User: How can a small protein grip a surface where acidic side chains, which prefer water, lie beside greasy ones, spread over a helix and the edge of a sheet? That is the problem at this site on a dodecin domain-containing protein from Bacillota.

The target sequence is: MAVVKVLNVVGDSTVSWEDAIHKAVEEAAKTIDNISGIEVVNQTANVKNGKIVEYKANIQIAYRADQGLD

The starting minibinder is: DDDSEIRFIDLDSLVRRGSIVTLELTIRHRDGSRVVVTLTFDRNKKNVFEERARINSGRRLPYRFVAYSRNGAIYVFIYVNGRLRLVVYII

In silico complex, binder last:
Amino acid sequence: MAVVKVLNVVGDSTVSWEDAIHKAVEEAAKTIDNISGIEVVNQTANVKNGKIVEYKANIQIAYRADQGLD
Amino acid sequence: DDDSEIRFIDLDSLVRRGSIVTLELTIRHRDGSRVVVTLTFDRNKKNVFEERARINSGRRLPYRFVAYSRNGAIYVFIYVNGRLRLVVYII
């Protein structure tokens, strides 16, 4: 029996939106097997003193869960 | 809204020869259309691909793919109409 689940995560980075996504996915992969895909909901940034200080990526990570019991 | 028009991405095939990766993706849109894309790239470099395809609604959509590996995983960033929509993650 298998269920596809979605984890909603906001990744952040001082470098880029791509890095924000990488960090979020790599963190999720530590505890989630079989990540199957990522949907990007939005990309935002915090600005201070005329500079971007934080890149934020709001993502949905799809994965399979509950595979073990027969 | 229009930004959520992709329903699924299927990884149809993946072949690795050293650092060279060939993969085939099927992008399935909400309107039932399927766009098949084959990408061949060196996973150790940042690779950019551009495509245009007509979907069932009649729209021609520009796609951009950015592919590379990081920490042992292959990422394919998929931009549709200039916005990042999906990321394929392959170990």
């Amino acid at each position: 029996m298998a269920v596809v689940k979605v984890l909603n995560v906001v990744g952040d980075s001082t470098v880029s939106w791509e890095d924000a996504i990488h960090k979020a996915v790599e963190e999720a992969a530590k505890t989630i097997d079989n990540i199957s895909g990522i949907e990007v909901v939005n990309q935002t940034a915090n600005v201070k003193n005329g500079k971007i200080v934080e890149y934020k990526a709001n993502i949905q990570i799809a994965y399979r869960a509950d595979q073990g019991l027969d | 809204d229009d930004d959520s028009e992709i329903r699924f991405i299927d990884l149809d095939s993946l072949v690795r020869r050293g650092s060279i990766v060939t993969l085939e993706l099927t992008i399935r849109h909400r309107d039932g259309s399927r766009v098949v894309v084959t990408l061949t790239f060196d996973r150790n470099k940042k690779n950019v691909f551009e495509e245009r395809a007509r979907i069932n609604s009649g729209r021609r959509l520009p796609y951009r793919f950015v592919a590379y590996s990081r920490n042992g995983a292959i990422y394919v960033f998929i931009y549709v109409n200039g916005r990042l929509r999906l990321v394929v993650y392959i170990i």

Advisor: A binder has to make up for the water it displaces from polar groups while fitting the shape of the nonpolar ones. Each round tests a swap in the binder against the best design so far. The structures and the changes in binding all come from computation, and none is measured.

User: In the starting design, the binder's Arg70 sits on strand 5, forms salt bridges with the target's Asp19 and Glu26, and rests against its His22. What does Arg70 to Glu do?

Advisor: The predicted effect is strongly negative, and no reliable bound arrangement emerges. The swap puts a negative charge opposite acidic residues on the target helix, probably turning attraction into repulsion. Arg70 stays.

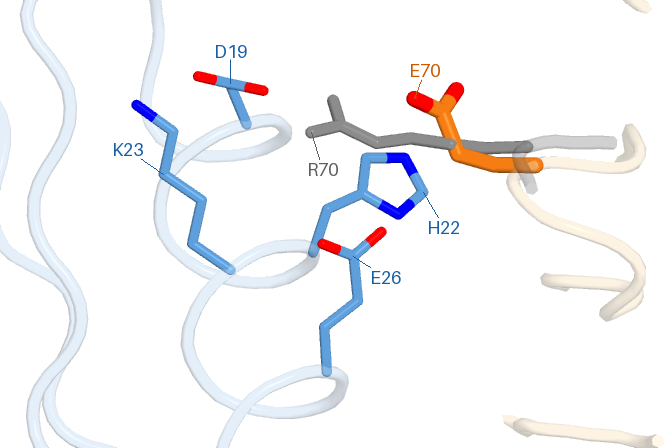
Arg70 to Glu beside target Asp19, His22, Lys23 and Glu26, with the old side chain gray, the new one orange and target residues blue. The close-ups each come from a single predicted structure, whose polar contacts are dashed; the description keeps to bonds found in a majority of the models.

User: On binder strand 7, Leu84 lies against the target's Val40 and Gln43. How does Leu84 to Asn fare?

Advisor: It has a large negative predicted effect, leaving the binder's placement uncertain. Asparagine is close to leucine in size, but its amide needs hydrogen-bond partners, so it likely makes a poor cover for the target's nonpolar Val40. Leucine is kept.

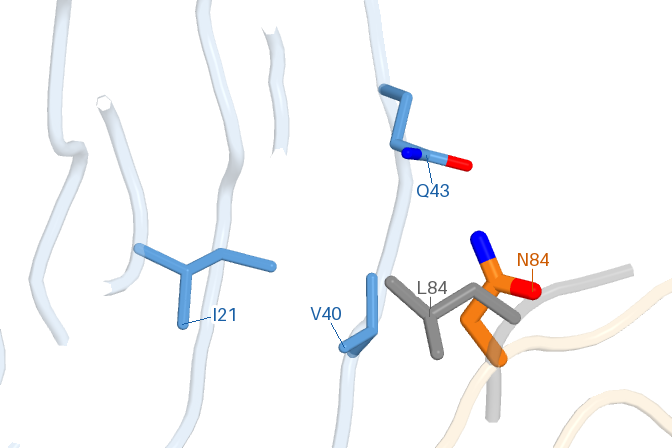
Leu84 to Asn, overlaid on the earlier design's pose, with target Ile21, Val40 and Gln43.

User: Farther along that strand, Tyr89 touches the target's Val25, Ile35 and Ile38. What about Tyr89 to Phe?

Advisor: The prediction is negative by a wide margin, with no trustworthy model of the complex. Only a hydroxyl is removed, and it has no modelled hydrogen bond to the target, so the contacts do not explain this result. The binder keeps Tyr89.

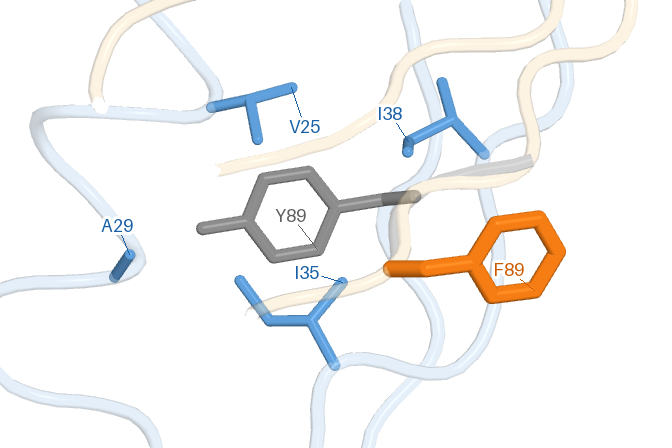
Tyr89 to Phe, superimposed on the earlier pose, among target Val25, Ala29, Ile35 and Ile38.

User: Tyr68, on binder strand 5, leans on the target's His22 and hydrogen-bonds to it. What follows from Tyr68 to Glu?

Advisor: A strongly negative effect is predicted, and the binder cannot be placed with confidence. Glutamate has no ring to lay against the histidine, and its charge may be unwelcome near the target's Glu18. The swap is dropped.

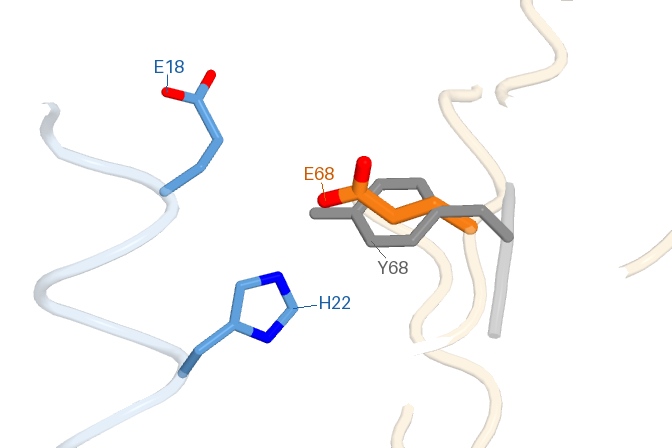
Tyr68 to Glu, laid onto the earlier pose, near target Glu18 and His22.

User: The binder's Asn71 hydrogen-bonds to the target's Glu26 from a loop. How does Asn71 to Tyr compare?

Advisor: Its predicted effect is large and negative, with the docking left unresolved. Tyrosine can donate a hydrogen bond too, but its hydroxyl lies much farther from the backbone, so the short amide probably suits this spacing better. Asn71 remains.

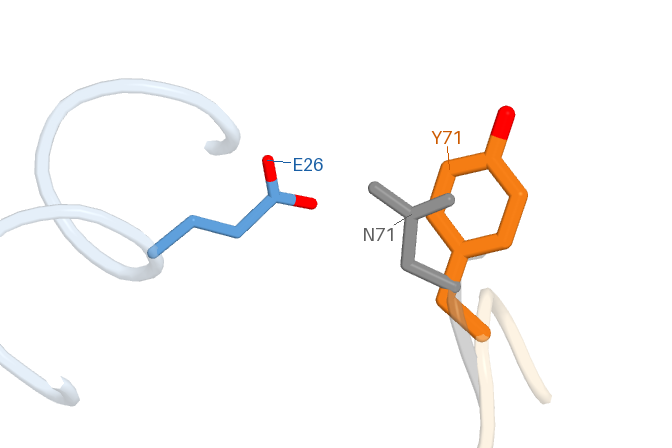
Asn71 to Tyr next to target Glu26.

User: Val87, on binder strand 7, meets the target's Ile38 through both packing and a backbone hydrogen bond. What happens with Val87 to Phe?

Advisor: The computed effect is sharply negative, and no convincing complex results. A phenyl ring may be too bulky to let the backbones pair at this spot. The starting sequence is still the best design so far.

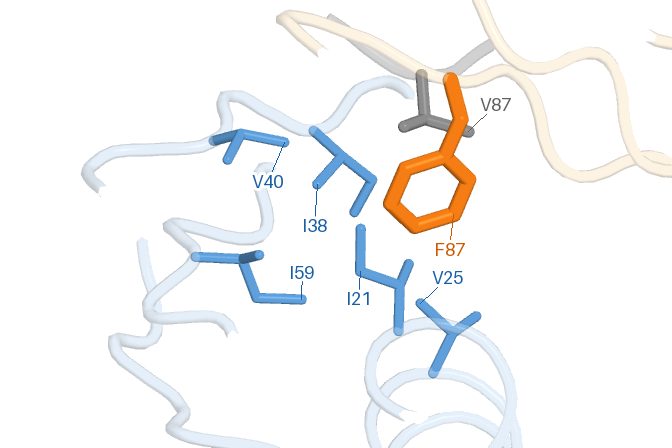
Val87 to Phe amid target Ile21, Val25, Ile38, Val40 and Ile59.

User: Lys46 sits in a binder loop and makes no consistent contact with the target. What does Lys46 to Arg bring?

Advisor: The predicted effect is positive. Arg46 forms a salt bridge with the target's Glu18. That glutamate also gains packing and a hydrogen bond from the binder's Tyr68, while losing its hydrogen bond to the binder's Tyr79.

Lysine and arginine carry the same charge, so the benefit probably comes from arginine's reach and its broad guanidinium group, which pairs well with a carboxylate. The neighboring rearrangement may contribute too. Arg46 is carried forward.

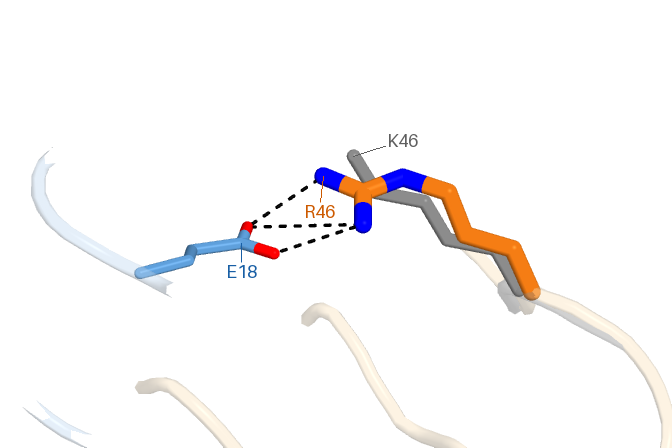
Lys46 to Arg with target Glu18.

User: On binder strand 6, Tyr75 rests on the target's His22 and Val25. How does Tyr75 to Ser turn out?

Advisor: It comes out strongly negative in the prediction, without a dependable binding geometry. Serine retains a hydroxyl but loses the ring, which likely leaves a gap over the target helix. The swap is set aside.

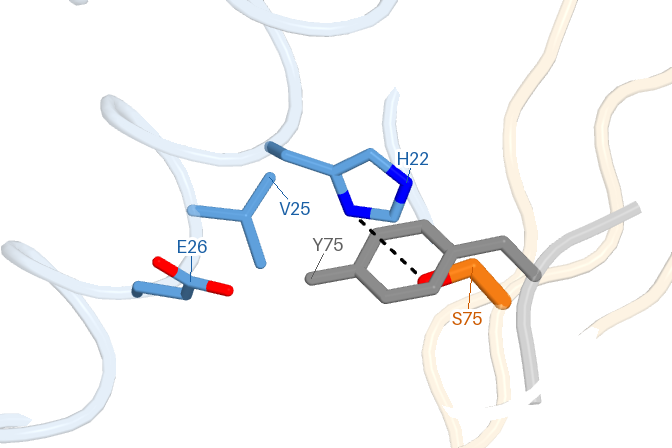
Tyr75 to Ser facing target His22, Val25 and Glu26.

User: Phe77, on the same binder strand, contacts the target's Glu18, Ile21 and His22. And Phe77 to Asp?

Advisor: The effect on predicted binding is heavily negative, and where the binder would sit is unclear. Aspartate plausibly costs twice, removing nonpolar cover from the target's Ile21 and bringing a like charge toward its Glu18. Phe77 is retained.

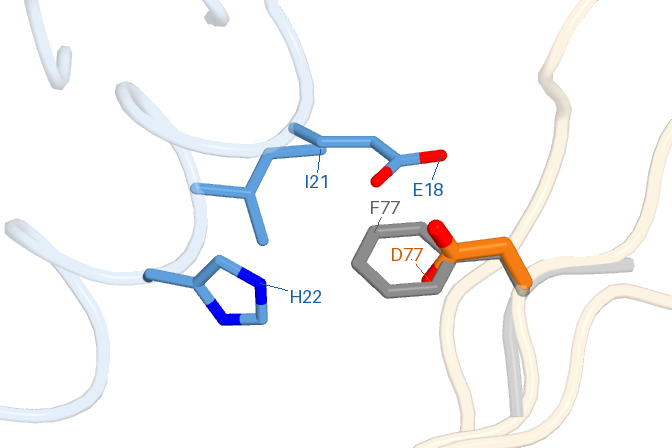
Phe77 to Asp, placed on the earlier pose, with target Glu18, Ile21 and His22.

User: In the best design so far, the binder's Val87 touches the target's Ile21 as well as Ile38, and the backbone bond is intact. What is the result of Val87 to Trp?

Advisor: This round has a large negative predicted effect and yields no settled complex. Together with the phenylalanine result, it suggests that the space beside the paired strands fits a compact side chain and cannot take an aromatic ring. Valine stays.

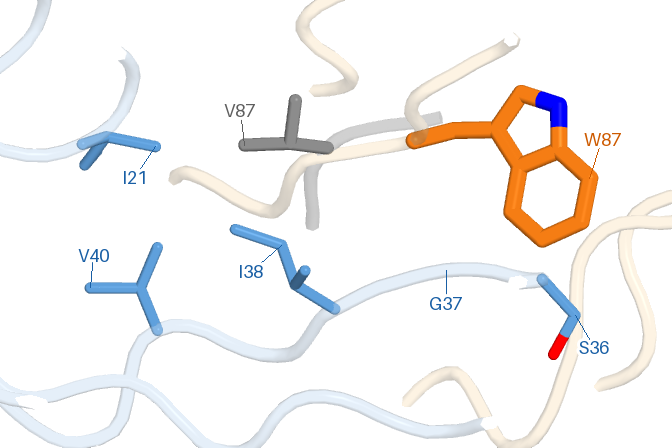
Val87 to Trp alongside target Ile21, Ser36, Gly37, Ile38 and Val40.

User: The binder's Arg70 still pairs with the target's Asp19 and Glu26 and lies against its His22. What comes of Arg70 to Gln?

Advisor: The predicted effect is far to the negative side, with no reliable interface to inspect. Glutamine is neutral, so repulsion alone cannot account for both losses at this position. Arginine's positive charge and length appear to matter in themselves, and it is kept.

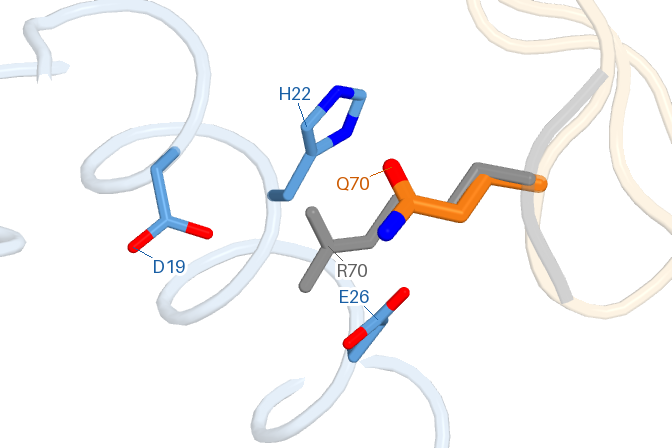
Arg70 to Gln, overlaid on the earlier pose, by target Asp19, His22 and Glu26.

User: Back at the binder's Phe77, which covers target Glu18, Ile21 and His22, what does Phe77 to Ile do?

Advisor: A large negative effect is computed, and the bound position is in doubt. Isoleucine is nonpolar and suits strands, so those qualities seem insufficient here. Like aspartate, it lacks the broad, flat ring that probably spans this part of the helix. Phenylalanine remains.

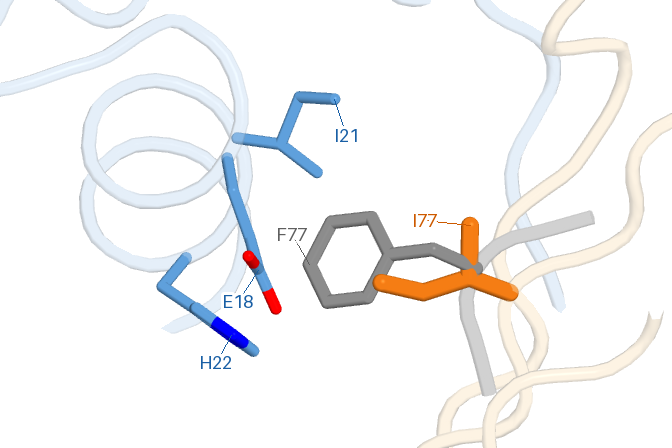
Phe77 to Ile opposite target Glu18, Ile21 and His22.

User: With the binder's Tyr75 lying on target His22 and Val25, how does Tyr75 to Trp fare?

Advisor: The predicted effect is strongly positive. Trp75 keeps those contacts and extends to the target's Glu26. Elsewhere, the binder's Arg70 gains a hydrogen bond to target His22, and the binder's Tyr89 now touches target Ala29.

The larger indole likely covers the helix more fully and may help its neighbors settle, which fits the loss seen with little serine. The best design so far now has Arg46 and Trp75.

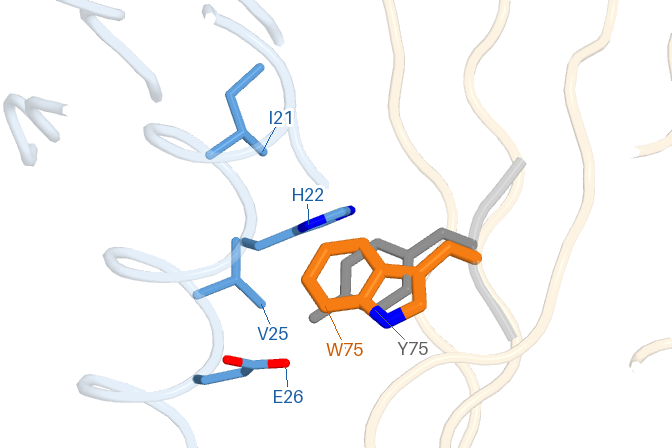
Tyr75 to Trp with target Ile21, His22, Val25 and Glu26.

User: The binder's Leu84 continues to touch target Val40 and Gln43. What about Leu84 to Phe?

Advisor: Here the prediction is steeply negative, and it offers no credible docking. Phenylalanine preserves the nonpolar character but is larger and stiffer. Since asparagine also loses, this spot seems to need both leucine's greasiness and its shape. Leu84 stays.

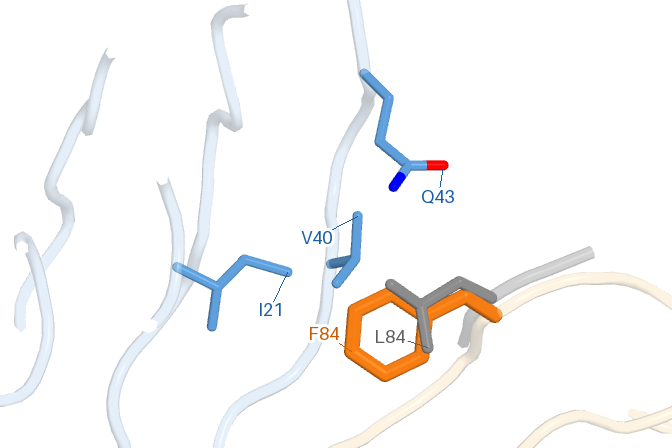
Leu84 to Phe near target Ile21, Val40 and Gln43.

User: The binder's Trp75 now spans target His22, Val25 and Glu26. What happens with Trp75 to Val?

Advisor: That swap has a strongly negative predicted effect, and the partners find no clear fit. Valine is probably too short to reach across the helix. The variants here suggest a need for a broad ring, with tryptophan ahead of tyrosine and both small residues faring poorly. Trp75 is kept.

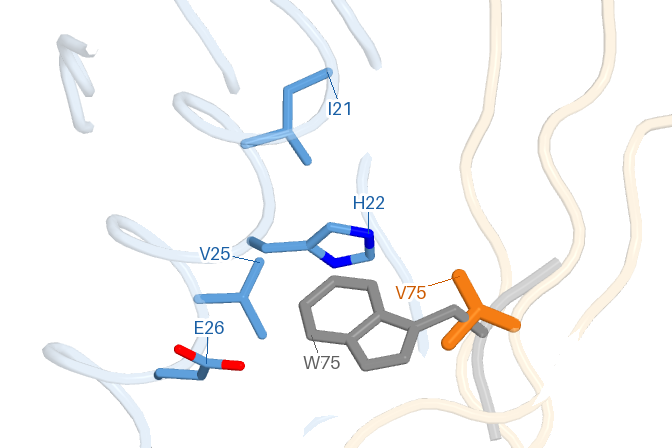
Trp75 to Val beside target Ile21, His22, Val25 and Glu26.

User: The binder's Tyr68 hydrogen-bonds to target Glu18 and His22 and sits against the histidine. How does Tyr68 to Arg compare?

Advisor: The computed effect is negative and large, with no well-defined complex. A positive charge might seem suited to the target's Glu18, yet both charges lose at this position. Tyrosine's rigid ring and the placement of its hydroxyl probably count for more, and it remains.

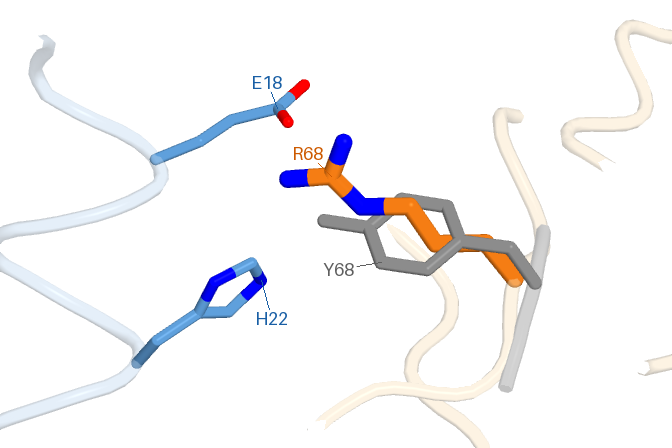
Tyr68 to Arg, superimposed on the earlier pose, with target Glu18 and His22.

User: From its loop, the binder's Arg46 makes a salt bridge to target Glu18. What follows from Arg46 to Asp?

Advisor: The predicted effect is strongly negative. Asp46 has no lasting contact with the target. The target's Glu18 trades its hydrogen bond with binder Tyr68 for one with binder Tyr79, and binder Leu84 loses touch with target Gln43.

The loss of the salt bridge, perhaps with added repulsion, is the likely cause. Both lysine and aspartate leave Glu18 bonded to Tyr79, hinting that arginine helps orient this target side chain. Arg46 stays.

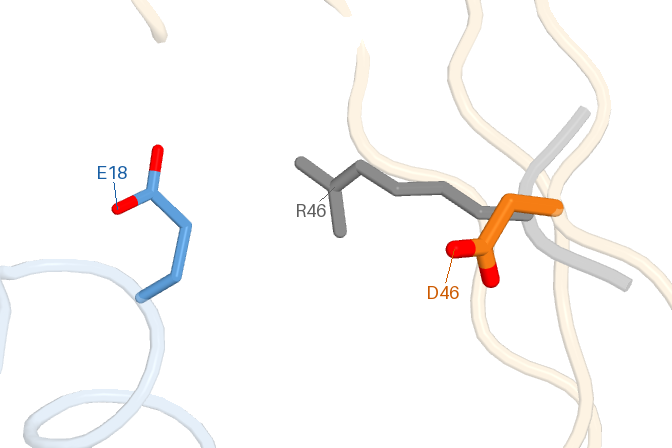
Arg46 to Asp with target Glu18.

User: On binder strand 7, Leu86 lies against the target's Glu39. What does Leu86 to Trp do?

Advisor: A positive effect is predicted. Trp86 still touches target Glu39 and adds contact with target Ile38. Side chains alternate along a strand, so this one points the opposite way from the binder's Val87, and it apparently has room to spread a ring over the target strand. Trp86 joins the best design so far.

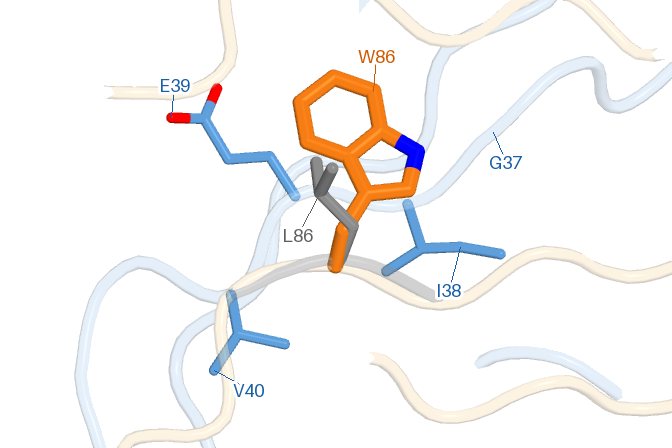
Leu86 to Trp alongside target Gly37, Ile38, Glu39 and Val40.

User: Next door, the binder's Arg85 makes a backbone hydrogen bond with the backbone of target Val40. What is the result of Arg85 to Pro?

Advisor: The effect is predicted to be sharply negative, and the binder has no assured position. Proline lacks a backbone amide hydrogen and restricts the chain's shape, so it probably disrupts the pairing of the strands. This says little about the arginine side chain itself. Arg85 is retained.

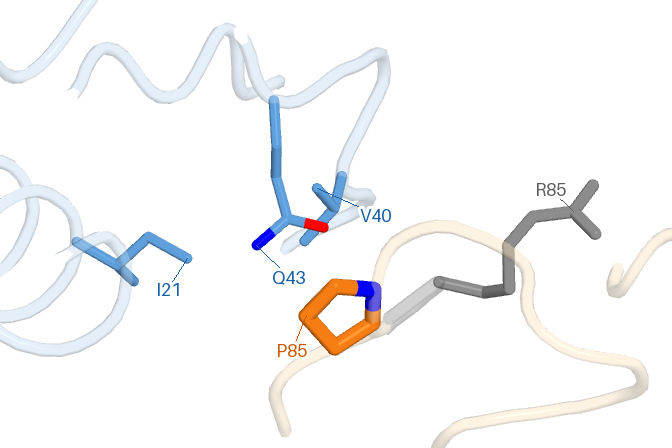
Arg85 to Pro, laid onto the earlier pose, near target Ile21, Val40 and Gln43.

User: Which design is best overall?

Advisor: It is the one combining Lys46 to Arg, Tyr75 to Trp and Leu86 to Trp. Relative to the start, the predicted effect is strongly positive, and the interface is modelled with confidence.

Its sequence is: DDDSEIRFIDLDSLVRRGSIVTLELTIRHRDGSRVVVTLTFDRNKRNVFEERARINSGRRLPYRFVAYSRNGAIWVFIYVNGRLRWVVYII

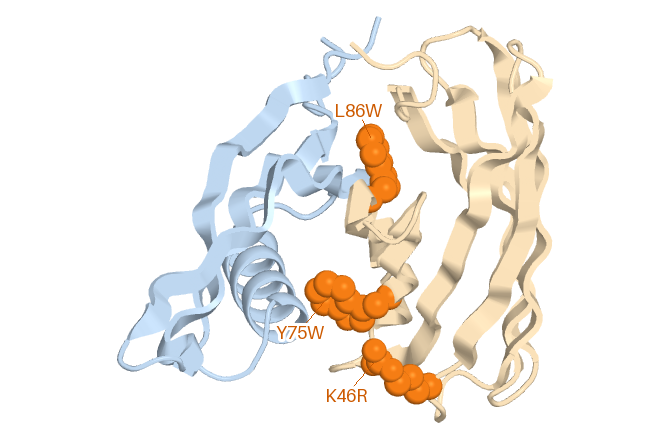
The whole final complex, with the target pale blue, the binder pale orange and side chains that differ from the start as orange spheres.

User: So what does this target want from a binder?

Advisor: The predictions favor aromatic rings across the target helix around His22. In the binder, that means tryptophan at 75, phenylalanine at 77 and a hydrogen-bonding tyrosine at 68. Around them, they favor partners for the target's acids, with binder Arg46 meeting Glu18, and binder Arg70 and Asn71 meeting Glu26.

Along the target's strand, they favor backbone pairing from binder positions 85 and 87 to target Val40 and Ile38. Side-chain needs on that binder strand vary by position: leucine at 84, a broad tryptophan at 86 and a compact valine at 87. The binder's Tyr89 covers target Val25, Ala29 and Ile35, and is preferred with its hydroxyl.

The predicted liabilities in the binder are acids at 46, 68, 70 or 77, loss of the arginine at 70, loss of the rings at 68, 75 or 77, aromatic bulk at 71, 84 or 87, a polar amide at 84, and proline in the pairing strand.